# A nanobody against a DUF2087 domain-containing protein

The target is a DUF2087 domain-containing protein from Micrococcales, and the binder is a 113-residue nanobody. None of these binders has been made or assayed, so every structure and outcome is a computed prediction.

Target sequence: MDRARSSDPTGVGDPAPATPPASVARFFRHGTLPVMPRRLADRDRVLAYVASRTLPVDDPVGERALTLRLAELTRDPVGLRRALVDAGLVTRTRDGAEYWRTRVTEFDAL

Starting design: DVQLVESGGGLVQPGGSLRLSCAASESIASIKILAWYRQGPGEQRELVAVIISSGSIHYADSVKGRFTISRDNAKNMVYLLMSNLRPEDTAVYYCNRNFRRPWGQGTQVTVSS

Predicted starting complex, target first:
Amino acid sequence: MDRARSSDPTGVGDPAPATPPASVARFFRHGTLPVMPRRLADRDRVLAYVASRTLPVDDPVGERALTLRLAELTRDPVGLRRALVDAGLVTRTRDGAEYWRTRVTEFDAL
Amino acid sequence: DVQLVESGGGLVQPGGSLRLSCAASESIASIKILAWYRQGPGEQRELVAVIISSGSIHYADSVKGRFTISRDNAKNMVYLLMSNLRPEDTAVYYCNRNFRRPWGQGTQVTVSS
Repeated sequence: MDRARSSDPTGVGDPAPATPPASVARFFRHGTLPVMPRRLADRDRVLAYVASRTLPVDDPVGERALTLRLAELTRDPVGLRRALVDAGLVTRTRDGAEYWRTRVTEFDAL
Repeated sequence: DVQLVESGGGLVQPGGSLRLSCAASESIASIKILAWYRQGPGEQRELVAVIISSGSIHYADSVKGRFTISRDNAKNMVYLLMSNLRPEDTAVYYCNRNFRRPWGQGTQVTVSS
């Protein structure tokens, strides 16, 4: 197996790093988000990071899979999932079966 | 990388119809998200319609009921059928894999009397 074949990530659409960047790091404790920031600008930036951390730009994700990924970041994954949709970072099918990104963020590798 | 080339734009009167085509340079069968976007002068590019490999479709509210996206994997084509066109639909239309660079040149749609 050469280095570029079956084990490489695609590159575009890779999730944001698990270690939160400095711009949002203060809101995370031990890799999780204990409470949503109160200030709207901070909330938007944290949600942008969460979107890029959990949903690739070019891959739809099922509801169960997304909720499991969000559960790595919060004790309220359903609430965080709703916040992503409400913020316009993610949309879903009418029946809620599939979720996908509707915006790029500063945390995406474009 | 797959190249997507848009065509079928033109000048139409309000209430008219156009069908945009998007030809892929290679198979689209494995591409999970295909979408049409549009960009008016001085505006940000906005999502118009999305078709997912599962067959699920999403439309922007501004075009629901008037536009239809479809894909033909055998021909490596994506289509956007636009009906009941309004001047507000005037834009350069782009086909893409959900914000993936590089973008094509797009196809101009102008709705004017």

The starting design has no reliably predicted position on the target. Each step mutates the running best and is ranked against it. Residues are numbered sequentially along each chain, not by an antibody scheme.

## The CDR2 loop

Step 1 puts lysine in place of the binder's Ile52, and the design ranks lower. A branched hydrophobic side chain becomes long and positively charged, but neither version docks convincingly, so no contact explains the drop.

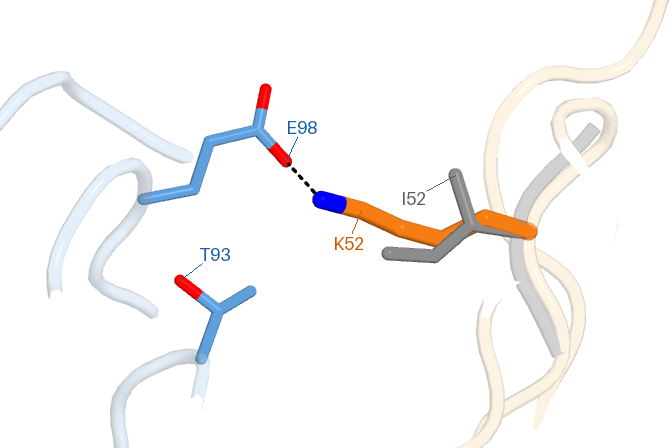
Lysine in place of Ile52 near target Thr93 and Glu98, with the old binder laid onto the new pose, the old side chain gray, the new one orange and target residues blue. Each close-up shows one of several predicted models, with close polar atoms joined by dashes; some don't hold up in repeat predictions, and the text doesn't count them.

Isoleucine in place of the binder's Ser56, in step 2, also ranks lower. It trades a small hydroxyl for hydrophobic bulk, and the binder's placement remains uncertain.

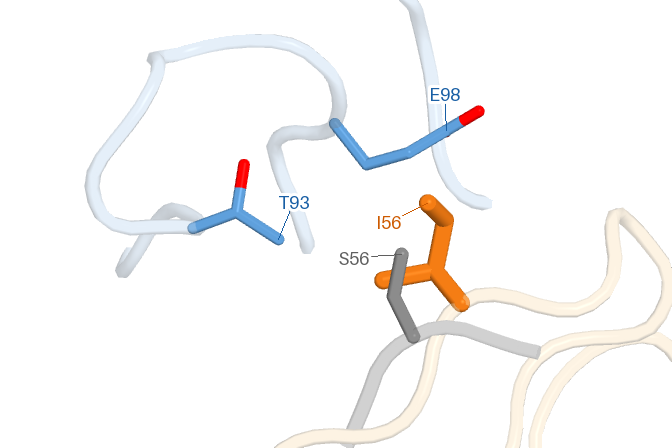
Isoleucine in place of Ser56, with target Thr93 and Glu98.

Step 3, glutamate in place of the binder's Ser54, leaves the ranking about level. The added negative charge brings no dependable binding mode.

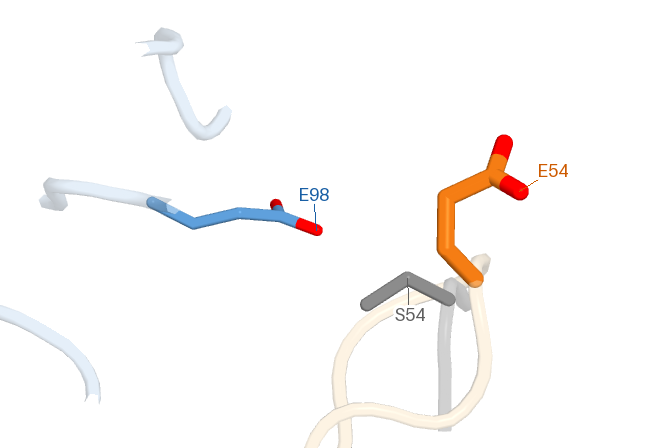
Glutamate in place of Ser54, with target Glu98.

With aspartate in place of Ser54, step 4 ranks lower. The charge is the same on a shorter side chain, and without a trustworthy pose the difference between the two acids goes unexplained.

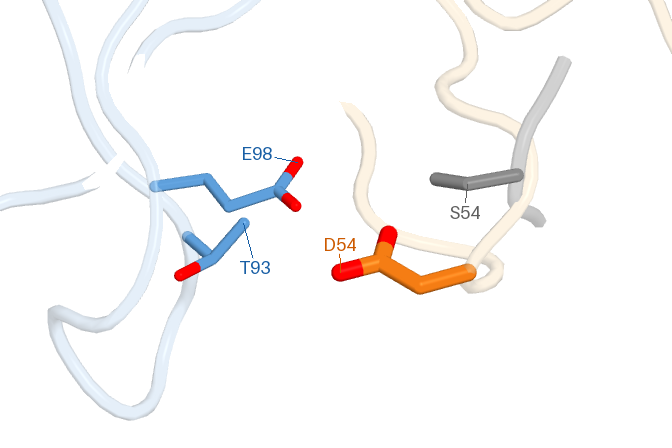
Aspartate in place of Ser54, with target Thr93 and Glu98.

Step 5 combines phenylalanine in place of Ile52 with threonine in place of Ser56, and ranks far higher. A well-defined complex now appears: the binder's Phe52 rests against target Pro60, Glu98 and Trp100, while its Thr56 lies against that same glutamate. Proline and tryptophan offer nonpolar rings that plausibly suit a flat aromatic partner, though the gain belongs to the two mutations together. Both carry forward in the new running best.

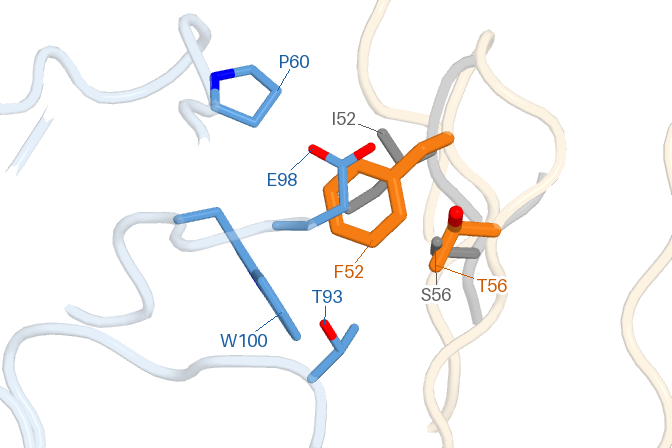
Phenylalanine in place of Ile52 and threonine in place of Ser56, with target Pro60, Thr93, Glu98 and Trp100.

Proline in place of Phe52 sends step 6 far lower. The aromatic contact with target Pro60, Glu98 and Trp100 is gone, and the pose becomes unreliable. Proline offers much less surface and constrains the backbone, either of which could be responsible.

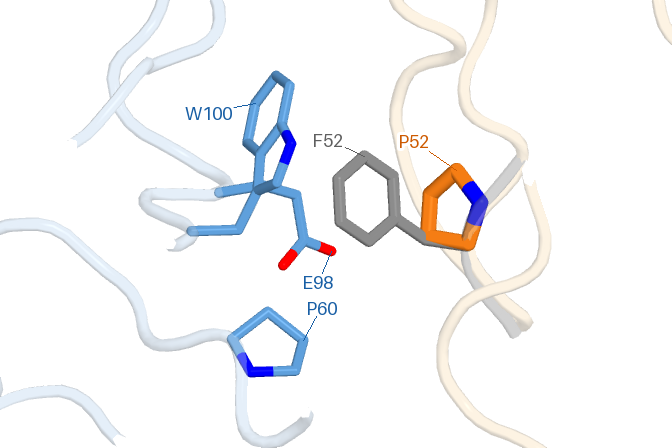
Proline in place of Phe52, laid onto the earlier pose, with target Pro60, Glu98 and Trp100.

Step 7 pairs tyrosine in place of Phe52 with leucine in place of Thr56, and it too ranks far lower. Both original residues touch target Glu98, whereas the variant has no settled placement. The added ring hydroxyl or the bulkier leucine might crowd this spot, but their effects cannot be separated.

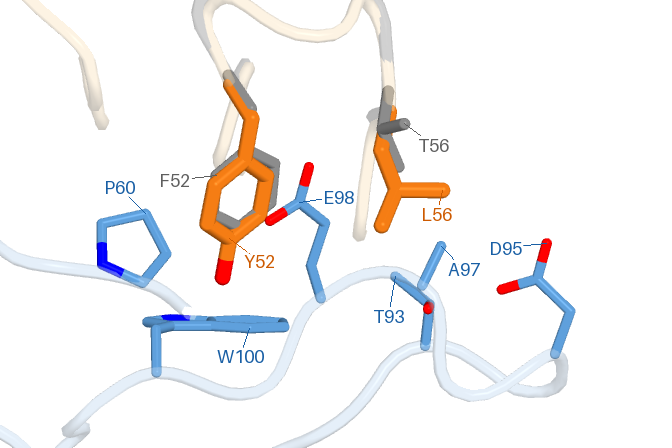
Tyrosine in place of Phe52 and leucine in place of Thr56, laid onto the earlier pose, with target Pro60, Thr93, Glu98 and Trp100 among the residues drawn.

In step 8, tyrosine in place of Phe52 comes with lysine in place of Arg97 in the binder's CDR3, and the design ranks far lower. Once more the docking is uncertain. Arg97 only grazes target Asp58 in the running best, so suspicion falls on the tyrosine shared with step 7, although it is never tried alone.

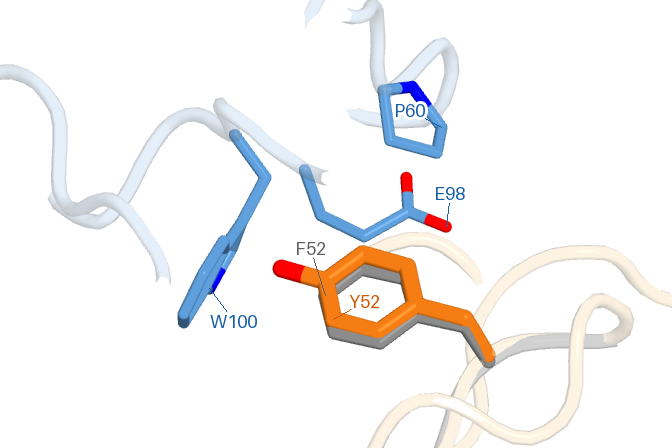
Tyrosine in place of Phe52, laid onto the earlier pose, with target Pro60, Glu98 and Trp100.

## CDR3 and the neighboring interface

Leucine in place of the binder's Phe99 lifts step 9 far higher. The phenylalanine touches target Thr102 and Val104; leucine keeps both and also reaches Val57 and Arg103, while the binder's Asn98 stops packing against Val57. A smaller, more flexible hydrophobic side chain seems to settle among these loop residues better than a rigid ring. Leu99 joins the running best.

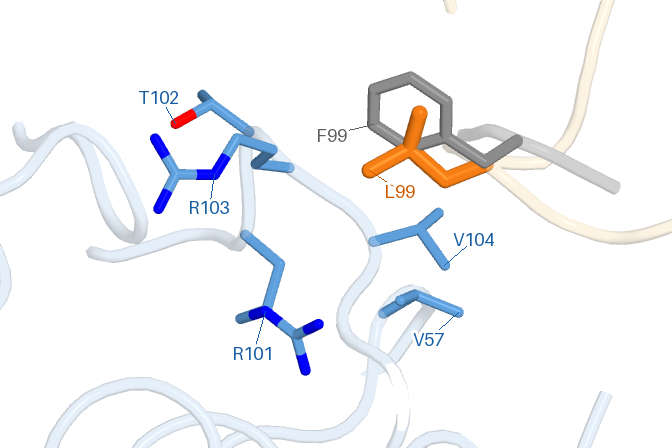
Leucine in place of Phe99, with target Val57, Arg101, Thr102, Arg103 and Val104.

Step 10 takes leucine in place of Phe52 together with glutamate in place of the binder's Asn98, and ranks far lower. Leu52 touches the same target residues as the phenylalanine. Asn98, however, forms hydrogen bonds to the backbone of target Val57 and Arg101, and the glutamate merely lies against Val57 and Asp58, bringing like charges together. New contacts from binder Leu47 to target Thr102, Thr56 to target Glu98 and His58 to target Thr91 do not compensate. The lost backbone bonds may matter, but either mutation could drive the fall.

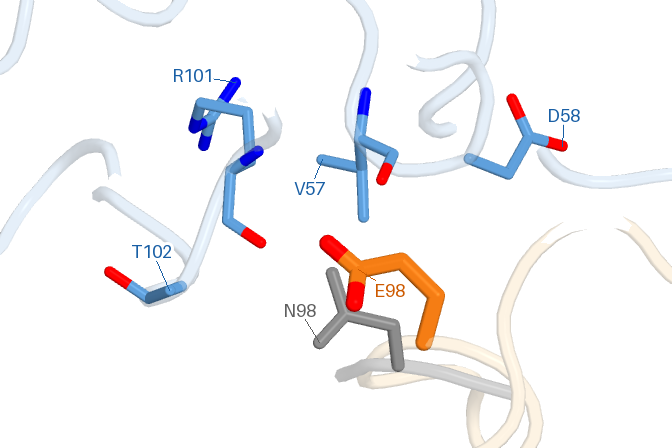
Glutamate in place of Asn98, with the old binder laid onto the new pose and target Val57, Asp58, Arg101 and Thr102.

On its own, phenylalanine in place of Asn98 leaves step 11 far lower in the ranking. The ring cannot reproduce the amide's hydrogen bonds to target Val57 and Arg101, and no credible pose remains. This suggests that a compact polar side chain here fastens CDR3 to the target's backbone.

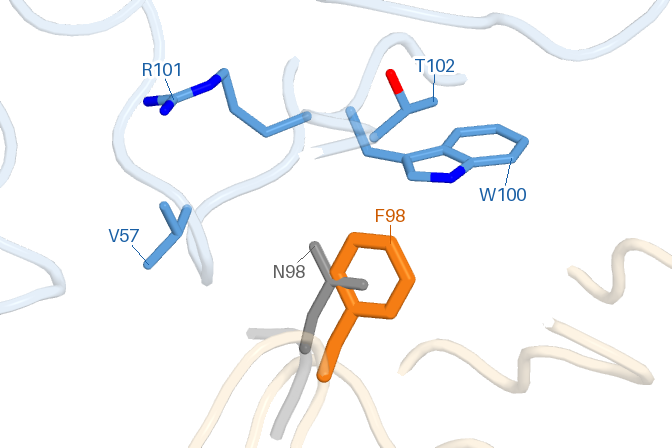
Phenylalanine in place of Asn98, with target Val57, Trp100, Arg101 and Thr102.

Step 12, tyrosine in place of the binder's Arg100, ranks about the same. Arginine lies against target Asp58 and forms a salt bridge with it; tyrosine keeps the packing and makes a hydrogen bond instead. The binder shifts, and its Arg97 takes up a salt bridge to Asp58, which may explain the even trade. The running best retains Arg100.

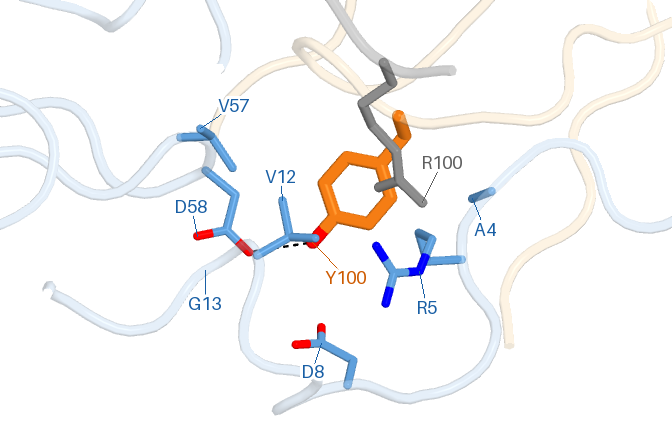
Tyrosine in place of Arg100, with target Arg5, Asp8, Val57 and Asp58 among the residues drawn.

## Around the target's Trp100 and adjoining loops

Step 13 introduces tryptophan in place of the binder's His58, in CDR2, and ranks higher. Histidine touches only target Trp100, while the larger indole also covers Thr91 and Thr93. That broader coverage of the strand and adjoining loop probably outweighs the packing that binder Ile33 and Arg100 lose against target Asp58. Trp58 carries forward in the running best.

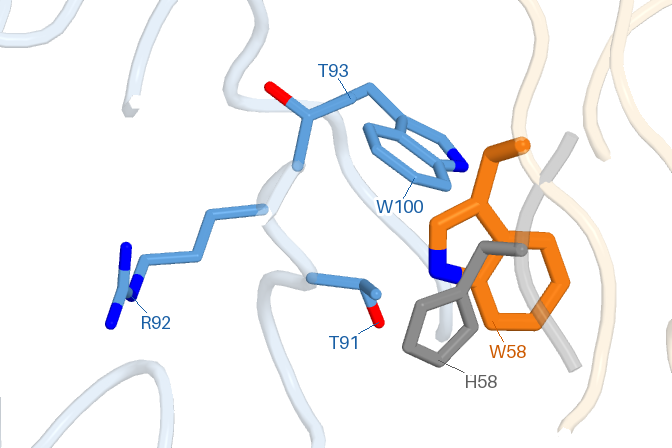
Tryptophan in place of His58, with target Thr91, Arg92, Thr93 and Trp100.

Isoleucine in place of Leu99, in step 14, ranks lower. In the current running best, the leucine lies along target Arg101, Thr102, Arg103 and Val104; isoleucine exchanges Arg101 for Val57. The binder's Asn98 loses both backbone hydrogen bonds, and its Arg100 gives up the salt bridge to target Asp58, instead touching Val57 and Val104 and bonding to the backbone of Ala109. Branching closer to the main chain appears to pull CDR3's polar anchors out of position.

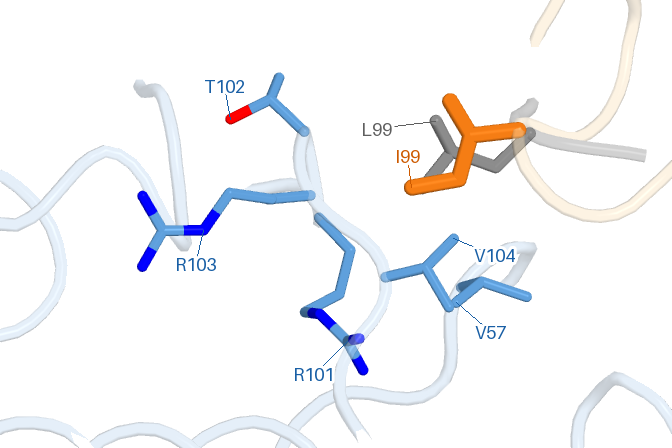
Isoleucine in place of Leu99, with target Val57, Arg101, Thr102, Arg103 and Val104.

Step 15 makes leucine in place of Phe52 the sole mutation, and the result ranks far lower. Leucine still meets target Pro60, Glu98 and Trp100, but its surroundings change. Binder Ile33 and Leu47 lose contact with Trp100, Ile33 turns to target Asp58 and Asp59, and binder Thr56 swaps packing against Glu98 for a hydrogen bond. The phenyl ring therefore seems to organize the hydrophobic cluster around Trp100. Since this mutation is costly alone, the fall in step 10 cannot be pinned on the glutamate.

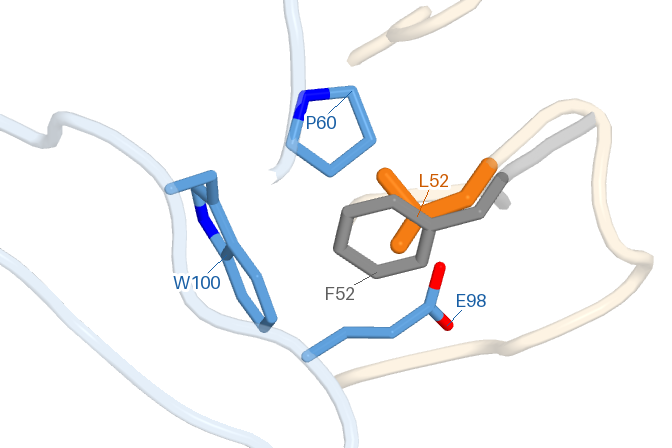
Leucine in place of Phe52, with target Pro60, Glu98 and Trp100.

Arginine in place of the binder's Lys32, in CDR1, leaves step 16 with an essentially unchanged rank. Both side chains form a salt bridge with target Asp59 and rest on Pro60, so either long, positive residue appears to serve. Lys32 stays.

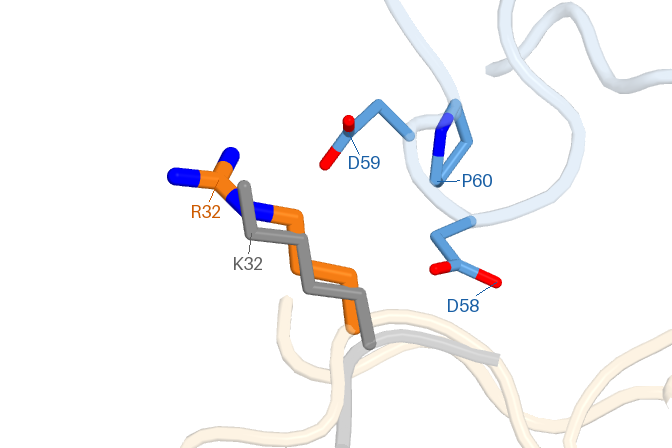
Arginine in place of Lys32, with target Asp58, Asp59 and Pro60.

With asparagine in place of Leu99, step 17 ranks lower. Where leucine covers the target from Arg101 to Val104, asparagine holds no consistent contact, and binder Leu47 also parts from target Trp100. Though similar in size, the polar amide is likely a poor match for these largely nonpolar contacts.

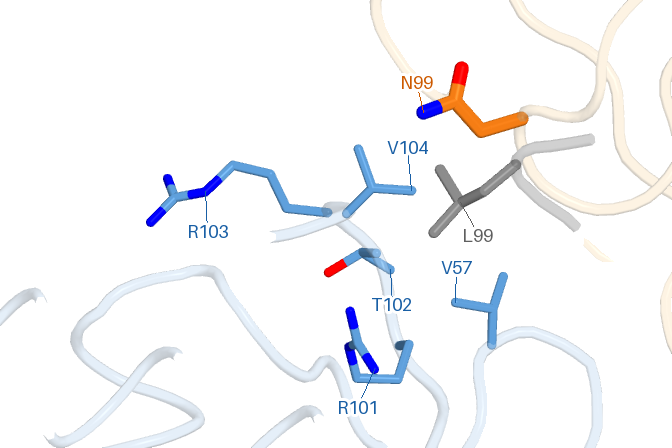
Asparagine in place of Leu99, with target Val57, Arg101, Thr102, Arg103 and Val104.

## The resulting complex

The overall best is the design from step 13, carrying Phe52, Thr56, Trp58 and Leu99. It ranks far higher than the starting design, and its interface is predicted with confidence.

Final design: DVQLVESGGGLVQPGGSLRLSCAASESIASIKILAWYRQGPGEQRELVAVIFSSGTIWYADSVKGRFTISRDNAKNMVYLLMSNLRPEDTAVYYCNRNLRRPWGQGTQVTVSS

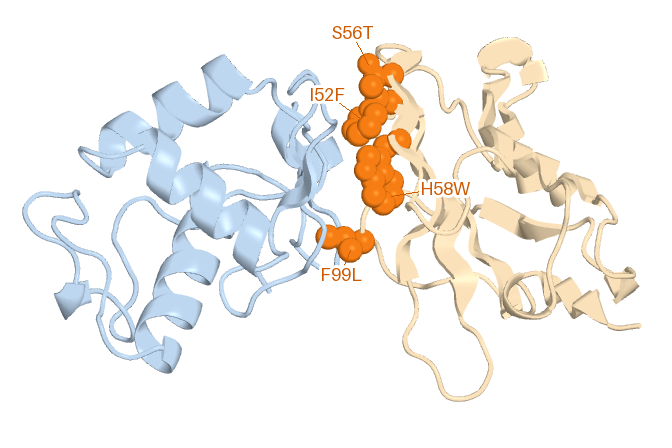
The whole final complex, with the target pale blue, the binder pale orange and the side chains that differ from the start as orange spheres.

## What this target wants

The predictions favor a hydrophobic cluster around target Trp100, built from binder Ile33, Leu47, Val50, Phe52 and Trp58. Phenylalanine is the preferred residue at 52, where it also meets target Pro60 and Glu98, and a broad aromatic at 58 extends coverage to Thr91 and Thr93. At the edge, binder Ser54 hydrogen-bonds to target Glu98 and Thr56 packs against it.

In CDR3, they favor asparagine at 98 to bond with the backbone of target Val57 and Arg101, followed by leucine at 99 to lie along Arg101 through Val104. The target's acidic residues take positive or hydrogen-bonding partners. Binder Arg100 bridges to Asp8 and Asp58, with tyrosine ranking similarly, and either lysine or arginine at 32 pairs with Asp59. Binder Lys64 sits close to target Arg94, a possible repulsion that no step explores.

The predictions argue against leucine, proline, lysine and probably tyrosine at binder position 52, against phenylalanine at 98, and against phenylalanine, isoleucine or asparagine at 99. Also avoid assuming that a substitute is equivalent because it touches the same target residues, since its shape can change the contacts its neighbors make.